Client: My target is a DUF4440 domain-containing protein: MSLLEAERALQAAQRGGDVSALEELLHPRCVGVGPDGSVFSKDDDLEGYRSGLLQITRLEEESLDVQEDALSGVTRLVAAVDAIQGGTAVSARLTYTRLWVRAGESWRVLAATLAPASEPA

My starting nanobody is: EVQLVESGGGLVQPGGSLRLSCAASGFTLSFSSISWVRQAPGKGLEWIGRITGRGITKYNPSLKSLVTISRDNSKNTLYLQMNSLRAEDTATYYCARDVFGIYRTYDIWGQGTTVTVSS

The predicted pose of the binder on its target:
């Protein structure tokens, strides 16, 4: 599996709320930082989907940069995201920067940051 | 109707201990993350820690040695154990349902329970 395929599999899993796929794509010790500076773990990330309190209603890839090495890689996604969180509608344009590590023939996210995306010039 | 209700606040001497309770109704704790948050008089909100639906805890590093979060699923209740209390721990203590997604949000709050640490 290429890193590009793994990144897009993760996006599809988020759009579909596919907890099983997310479990496989996230490293057990994954850590992230959200656009508001909140630090979150894999368990934090999955809890929203498991509880039904997080529903991604739109995740549109605007650009994607992939730098794949033998054992690790970086993806940088700019996406338009709409979601419902605890009954509240949220919209954002975000840059996801993800550090991936190889796990056998697959990939797992070890770390991520989410930041507000700059408007195009 | 979903609710969180805190209890167990009161007056305690410096160096003392206190256990706060947070009873949940209308949903089960085994599928939700709950945070403890406090607000000292005249100050902003301070995150203390959280417990996930699967029982994993995380703490504010500055408070980690002083607090423990636990849960009793049979009573649908979680607890905040606080030790070695100081005057600066005087605050209103809240539990809040921690909804994680694009942003961290708290969609349900309790009314709070007040802890006063004074001689």
């Amino acid at each position: 599996m290429s890193l590009l395929e793994a990144e897009r599999a993760l996006q599809a899993a988020q759009r579909g709320g596919d907890v099983s796929a997310l479990e496989e794509l996230l490293h057990p010790r994954c850590v992230g930082v959200g656009p508001d500076g909140s630090v979150f773990s894999k368990d934090d990330d999955l809890e929203g989907y498991r509880s039904g309190l997080l529903q991604i209603t739109r995740l549109e890839e605007e650009s994607l940069d992939v730098q794949e090495d033998a054992l690790s890689g970086v993806t940088r996604l700019v996406a338009a995201v709409d979601a419902i969180q605890g009954g509240t509608a949220v919209s954002a344009r975000l840059t996801y920067t993800r550090l991936w590590v190889r796990a056998g023939e697959s990939w797992r996210v070890l770390a991520a940051t989410l930041a507000p995306a700059s408007e195009p010039a | 109707e979903v609710q969180l209700v805190e209890s167990g606040g009161g007056l305690v001497q410096p160096g003392g201990s206190l256990r706060l309770s947070c009873a949940a109704s209308g949903f089960t704790l085994s599928f939700s993350s709950i945070s403890w948050v406090r607000q000292a008089p005249g100050k902003g909100l301070e995150w203390i820690g959280r417990i996930t639906g699967r029982g994993i805890t995380k703490y504010n590093p500055s408070l980690k040695s002083l607090v423990t979060i636990s849960r009793d699923n049979s009573k649908n209740t979680l607890y905040l154990q606080m030790n070695s209390l100081r005057a600066e721990d005087t605050a209103t203590y809240y539990c809040a349902r921690d909804v994680f997604g694009i942003y961290r949000t708290y969609d349900i709050w309790g009314q709070g329970t007040t802890v006063t640490v004074s001689s």

What is the site like?

Consultant: It combines a helical stretch carrying the target's acidic D43, D44 and E47, loop residues such as P35, D36 and L53, and strand residues including S38, Q85 and V90. Numbering is sequential along each chain, with no antibody scheme. Every structure and outcome here is a computed prediction, with no laboratory measurement behind it.

Client: Tighter or looser binding after G101Q in the binder's CDR3?

Consultant: Far looser, by prediction. Glycine only grazes target L54 and Q85, and with glutamine no reliable complex emerges. The position may lack room for a side chain, or need glycine's flexible backbone. The start remains the baseline.

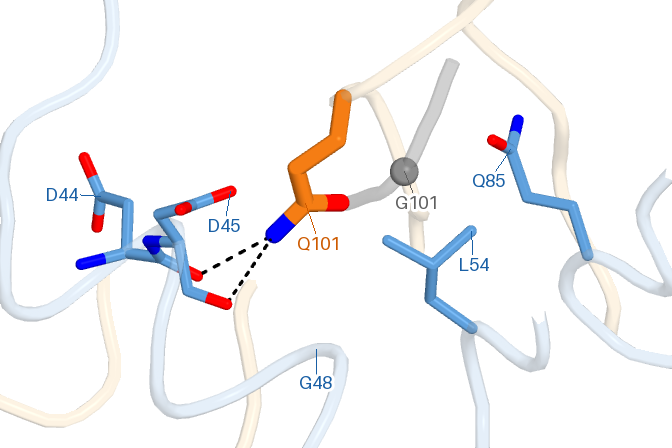
G101Q near target D44, L54 and Q85, with the old side chain gray, the new one orange and target residues blue. In every panel, a dashed line is a polar contact in that particular model; the text goes by what most predictions agree on, which may be fewer bonds.

Client: Can F31D, in CDR1, be regarded as beneficial for engaging the target?

Consultant: Yes, it is predicted to help, and it enters the baseline. Both residues only brush target E47 and S51, so the contacts don't explain the gain. A polar group may suit this lightly engaged position better than an aromatic ring.

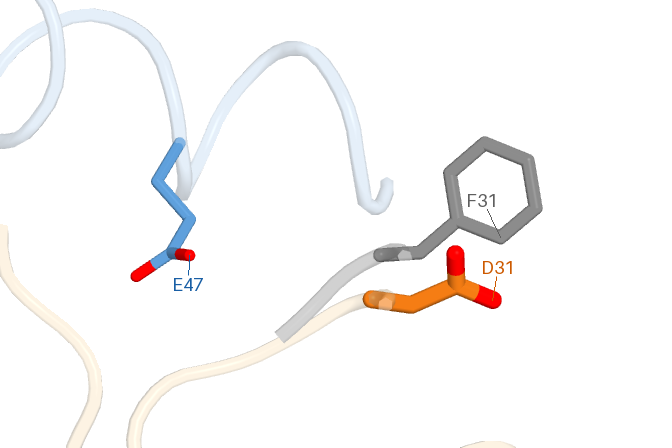
F31D beside target E47.

Client: Does S32N make this a better or a worse binder?

Consultant: A much worse one, as modelled. This CDR1 serine lightly meets target E47 and L53, whereas the asparagine design has no dependable placement. The larger amide may crowd the loop.

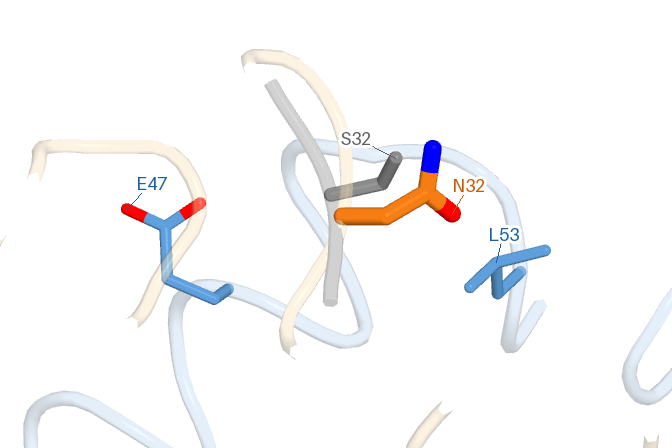
S32N with target E47 and L53.

Client: Tighter or looser with I102G?

Consultant: Much looser is the prediction. In CDR3, isoleucine rests against target V81 and V90 and forms a backbone hydrogen bond to Q85. Glycine leaves the binding arrangement uncertain, plausibly because it removes hydrophobic packing and slackens the loop.

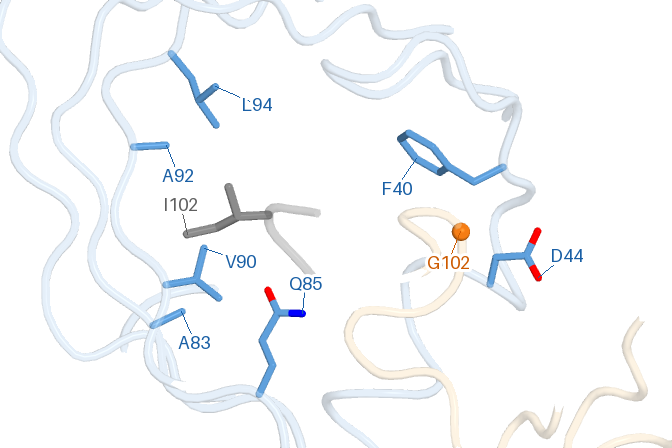
I102G among target A83, Q85, V90 and L94.

Client: Is D31T beneficial?

Consultant: No, it is computed to be inconsequential, so the baseline keeps D31. Threonine skims target E47 and S51 just as aspartate does. That suggests the earlier gain comes from replacing phenylalanine with something small and polar, and needs no negative charge.

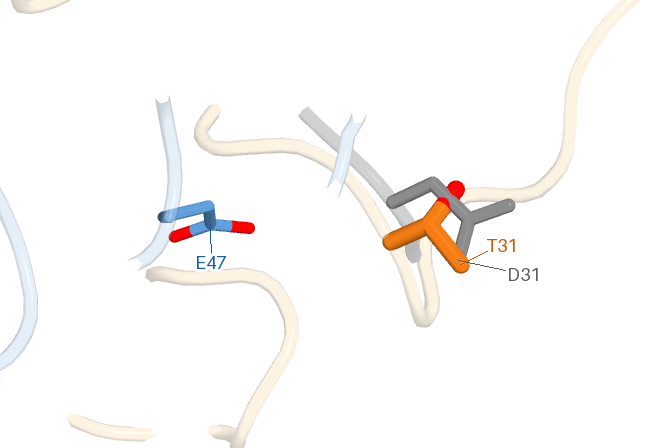
D31T beside target E47.

Client: A better or a worse binder with D107K?

Consultant: Worse, by prediction. Either CDR3 residue lies against target G86, but elsewhere binder G53 loses its backbone hydrogen bond to target E47, and binder Y103 leaves target V90. Binder R54 also parts from the like-charged target R50, apparently too little compensation. Reversing the charge may shift how the nanobody sits.

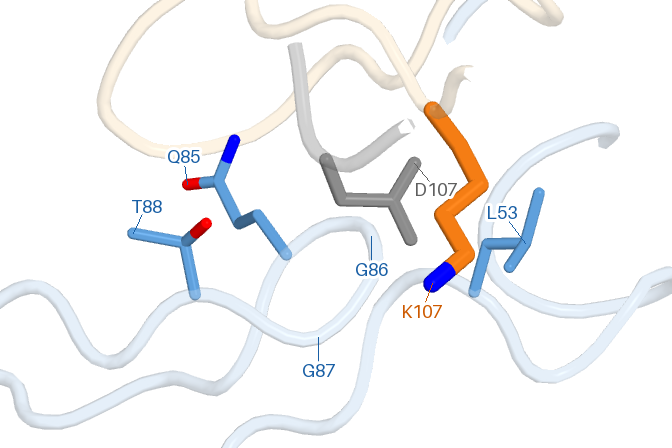
D107K near target L53, Q85 and G86.

Client: Does binding tighten or loosen after D98L?

Consultant: It is expected to tighten, and L98 joins D31 in the baseline. Neither residue at this CDR3 position keeps a lasting contact with the target. Any effect is presumably indirect, perhaps through leucine supporting the loop's shape.

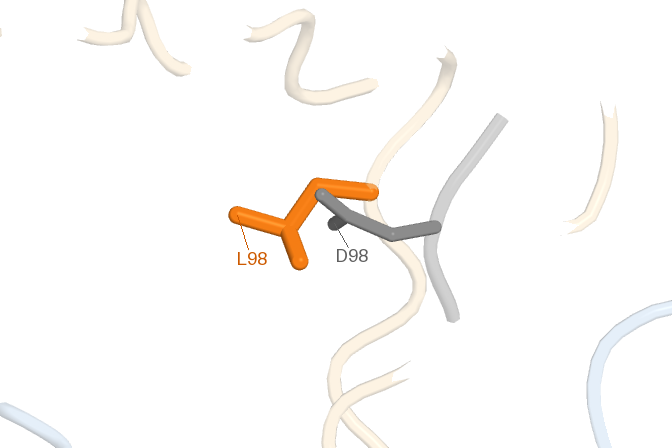
D98L, with no target residue close enough to be drawn.

Client: Can T52S count as beneficial?

Consultant: Yes, modelled binding improves, and the mutation is carried forward. In CDR2, threonine grazes target D43, D44 and E47, while serine grazes only D43 and E47. Binder D31 now settles against target S51. Shedding a methyl group may let the binder fit the helix more closely.

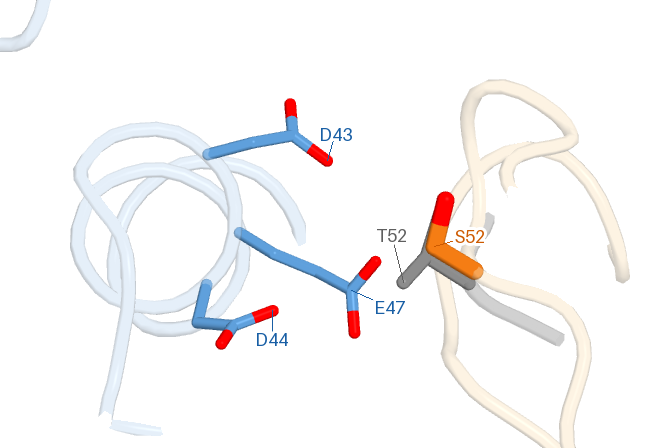
T52S facing target D43, D44 and E47.

Client: Does R97V give a better or a worse binder?

Consultant: A far worse one, in the prediction. Arginine, at the base of CDR3, leans on target L53, which valine scarcely reaches. Binder V2 picks up target L53, G86 and G87, but the salt bridge from binder R50 to target D44 disappears, as does packing on target E47 and P35. The shorter side chain may let the binder tilt.

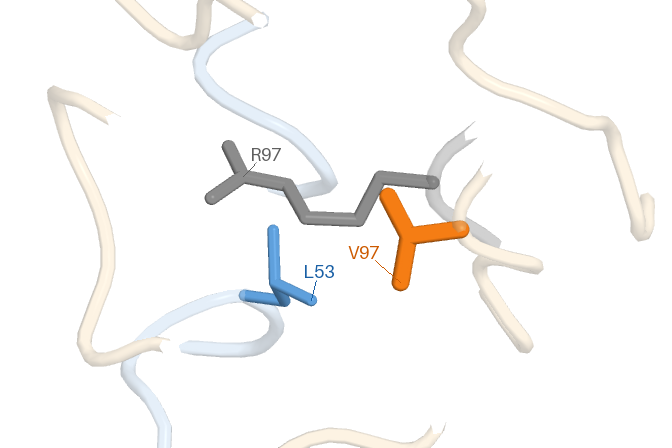
R97V beside target L53.

Client: Tighter or looser after Y103G?

Consultant: Neither, really: predicted binding is about the same, and the baseline keeps Y103. The CDR3 ring's packing against target P35, D36 and V90 goes, but the backbone hydrogen bond to Q85 survives. Binder R104 loses its backbone bond to target D36. Possibly in compensation, binder V99 trades contact with target G86 for a backbone bond to Q85, and binder F100 moves from target E47 to S38 and F40.

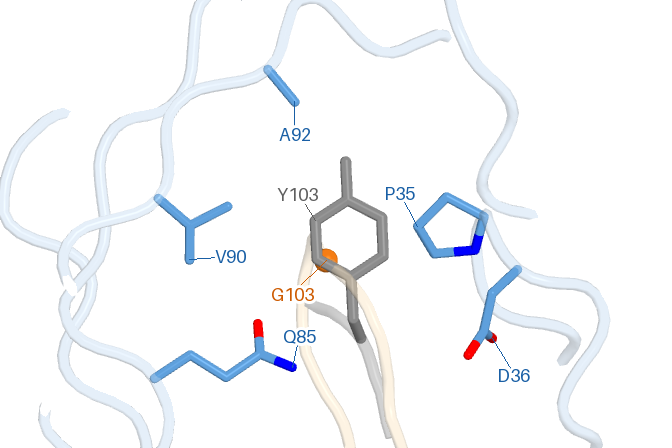
Y103G with target P35, D36, Q85 and V90.

Client: Is Y103N beneficial for engagement?

Consultant: No, it is predicted to be strongly detrimental. Like glycine, asparagine keeps the backbone bond to target Q85 and gives up the same contacts. Binder F100 gains target F40, and binder I102 gains target V81 and A83, but the extra bond from binder V99 never appears. Losing the ring cannot be the whole cause, since glycine is tolerated. A polar amide may fit poorly here, or prevent a rearrangement that glycine allows.

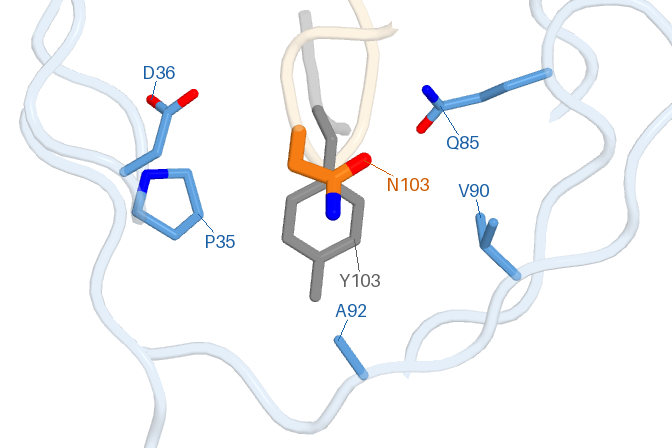
Y103N with target P35, D36, Q85 and V90.

Client: Is the binder better or worse with S52H?

Consultant: Far worse, as computed. Serine sits lightly by target D43 and E47, and histidine yields no trustworthy complex. With serine ahead of threonine and histidine well behind serine, limited space is the likely explanation.

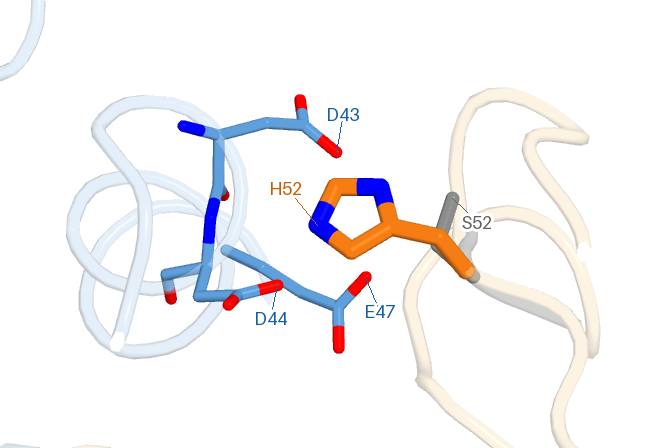
S52H near target D43, D44 and E47.

Client: Tighter or looser binding with R97F?

Consultant: Far looser, by prediction. Arginine's contact with target L53 gives way to a design with no convincing placement. Valine also fares badly, so hydrophobicity alone seems insufficient. Arginine's reach, flexibility or charge may matter.

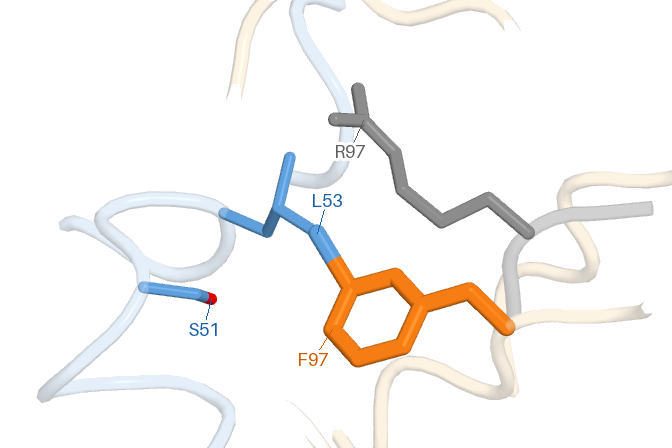
R97F near target S51 and L53.

Client: Can R104Y be regarded as beneficial?

Consultant: No, it is expected to be very harmful. This CDR3 arginine makes a backbone hydrogen bond to target D36, lies against S38 and hydrogen-bonds to the backbone of V39. The tyrosine design cannot be placed reliably, perhaps because a rigid ring cannot mimic a long, flexible hydrogen-bond donor.

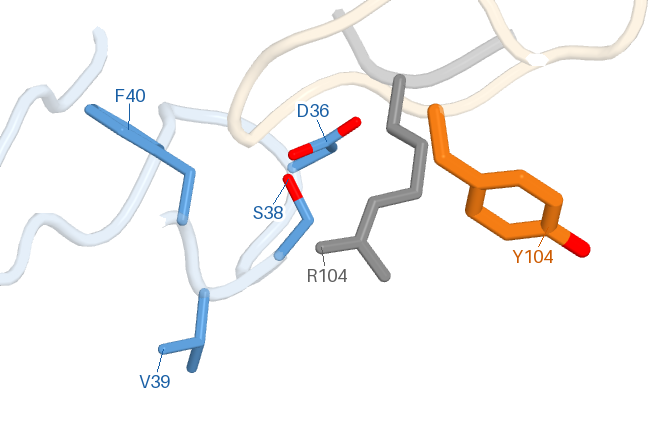
R104Y alongside target D36, S38, V39 and F40.

Client: Does R104H turn it into a better or a worse binder?

Consultant: A much worse one, as modelled. Histidine hydrogen-bonds to target S38 and rests on F40, but lacks arginine's bonds to D36 and V39. Binder D31, V99 and Y103 also lose packing against target S51, G86 and D36, respectively. The new contacts appear to be a poor exchange.

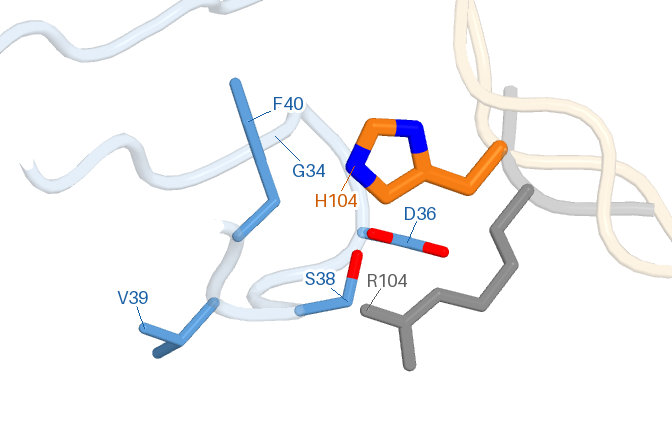
R104H alongside target G34, D36, S38, V39 and F40.

Client: Tighter or looser after R104G?

Consultant: Much looser is the expectation, with no credible bound arrangement. Glycine has no side chain to reach target S38 and V39. Since removing bulk fares badly, as both rings do, arginine's own interactions probably matter.

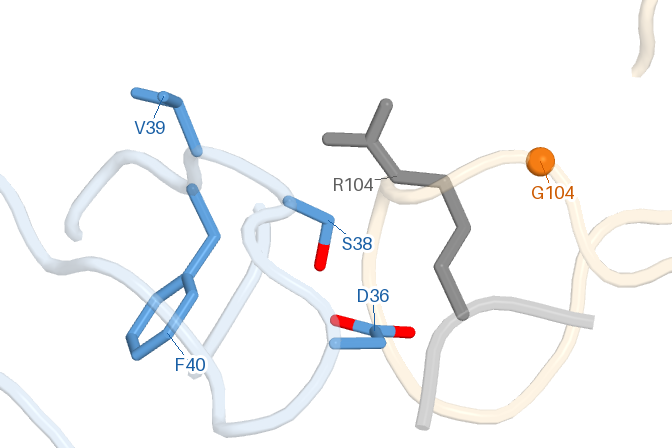
R104G alongside target D36, S38, V39 and F40.

Client: Which design ranks highest overall?

Consultant: F31D+T52S+D98L, which is predicted to bind far better than the start and has a confidently modelled interface. Its sequence is: EVQLVESGGGLVQPGGSLRLSCAASGFTLSDSSISWVRQAPGKGLEWIGRISGRGITKYNPSLKSLVTISRDNSKNTLYLQMNSLRAEDTATYYCARLVFGIYRTYDIWGQGTTVTVSS

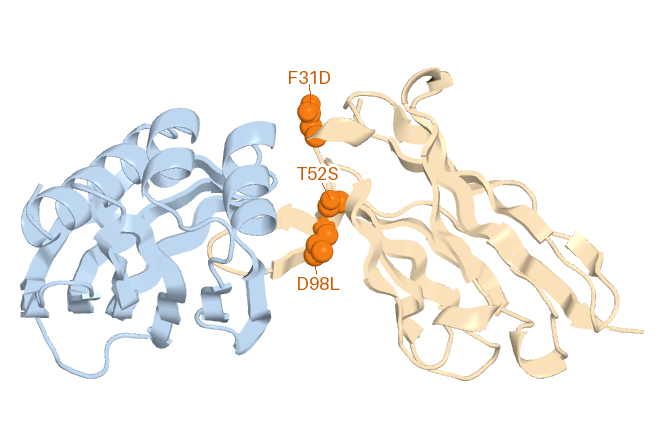
The whole final complex, with the target pale blue, the binder pale orange and the side chains that differ from the start as orange spheres.

Client: What does this target want from a binder?

Consultant: The predictions favor a CDR3 that combines packing with hydrogen bonds. Binder R97 and V99 cover target L53, a hydrophobic I102 meets target V90, and R104 engages target D36, S38 and V39. Binder positions 102 and 103 make backbone bonds to target Q85. At the acidic helix, binder R50 and R54 form salt bridges with target D44 and D43, though no mutation tests those arginines directly.

Around that core, they favor small binder residues: glycine at 101, serine at 32 and 52, and aspartate or threonine at 31. Leucine is preferred to aspartate at 98, and 103 accepts tyrosine or glycine. They argue against added bulk at 32, 52 or 101, glycine at 102, asparagine at 103, lysine at 107, and replacing the arginine at 97 or 104.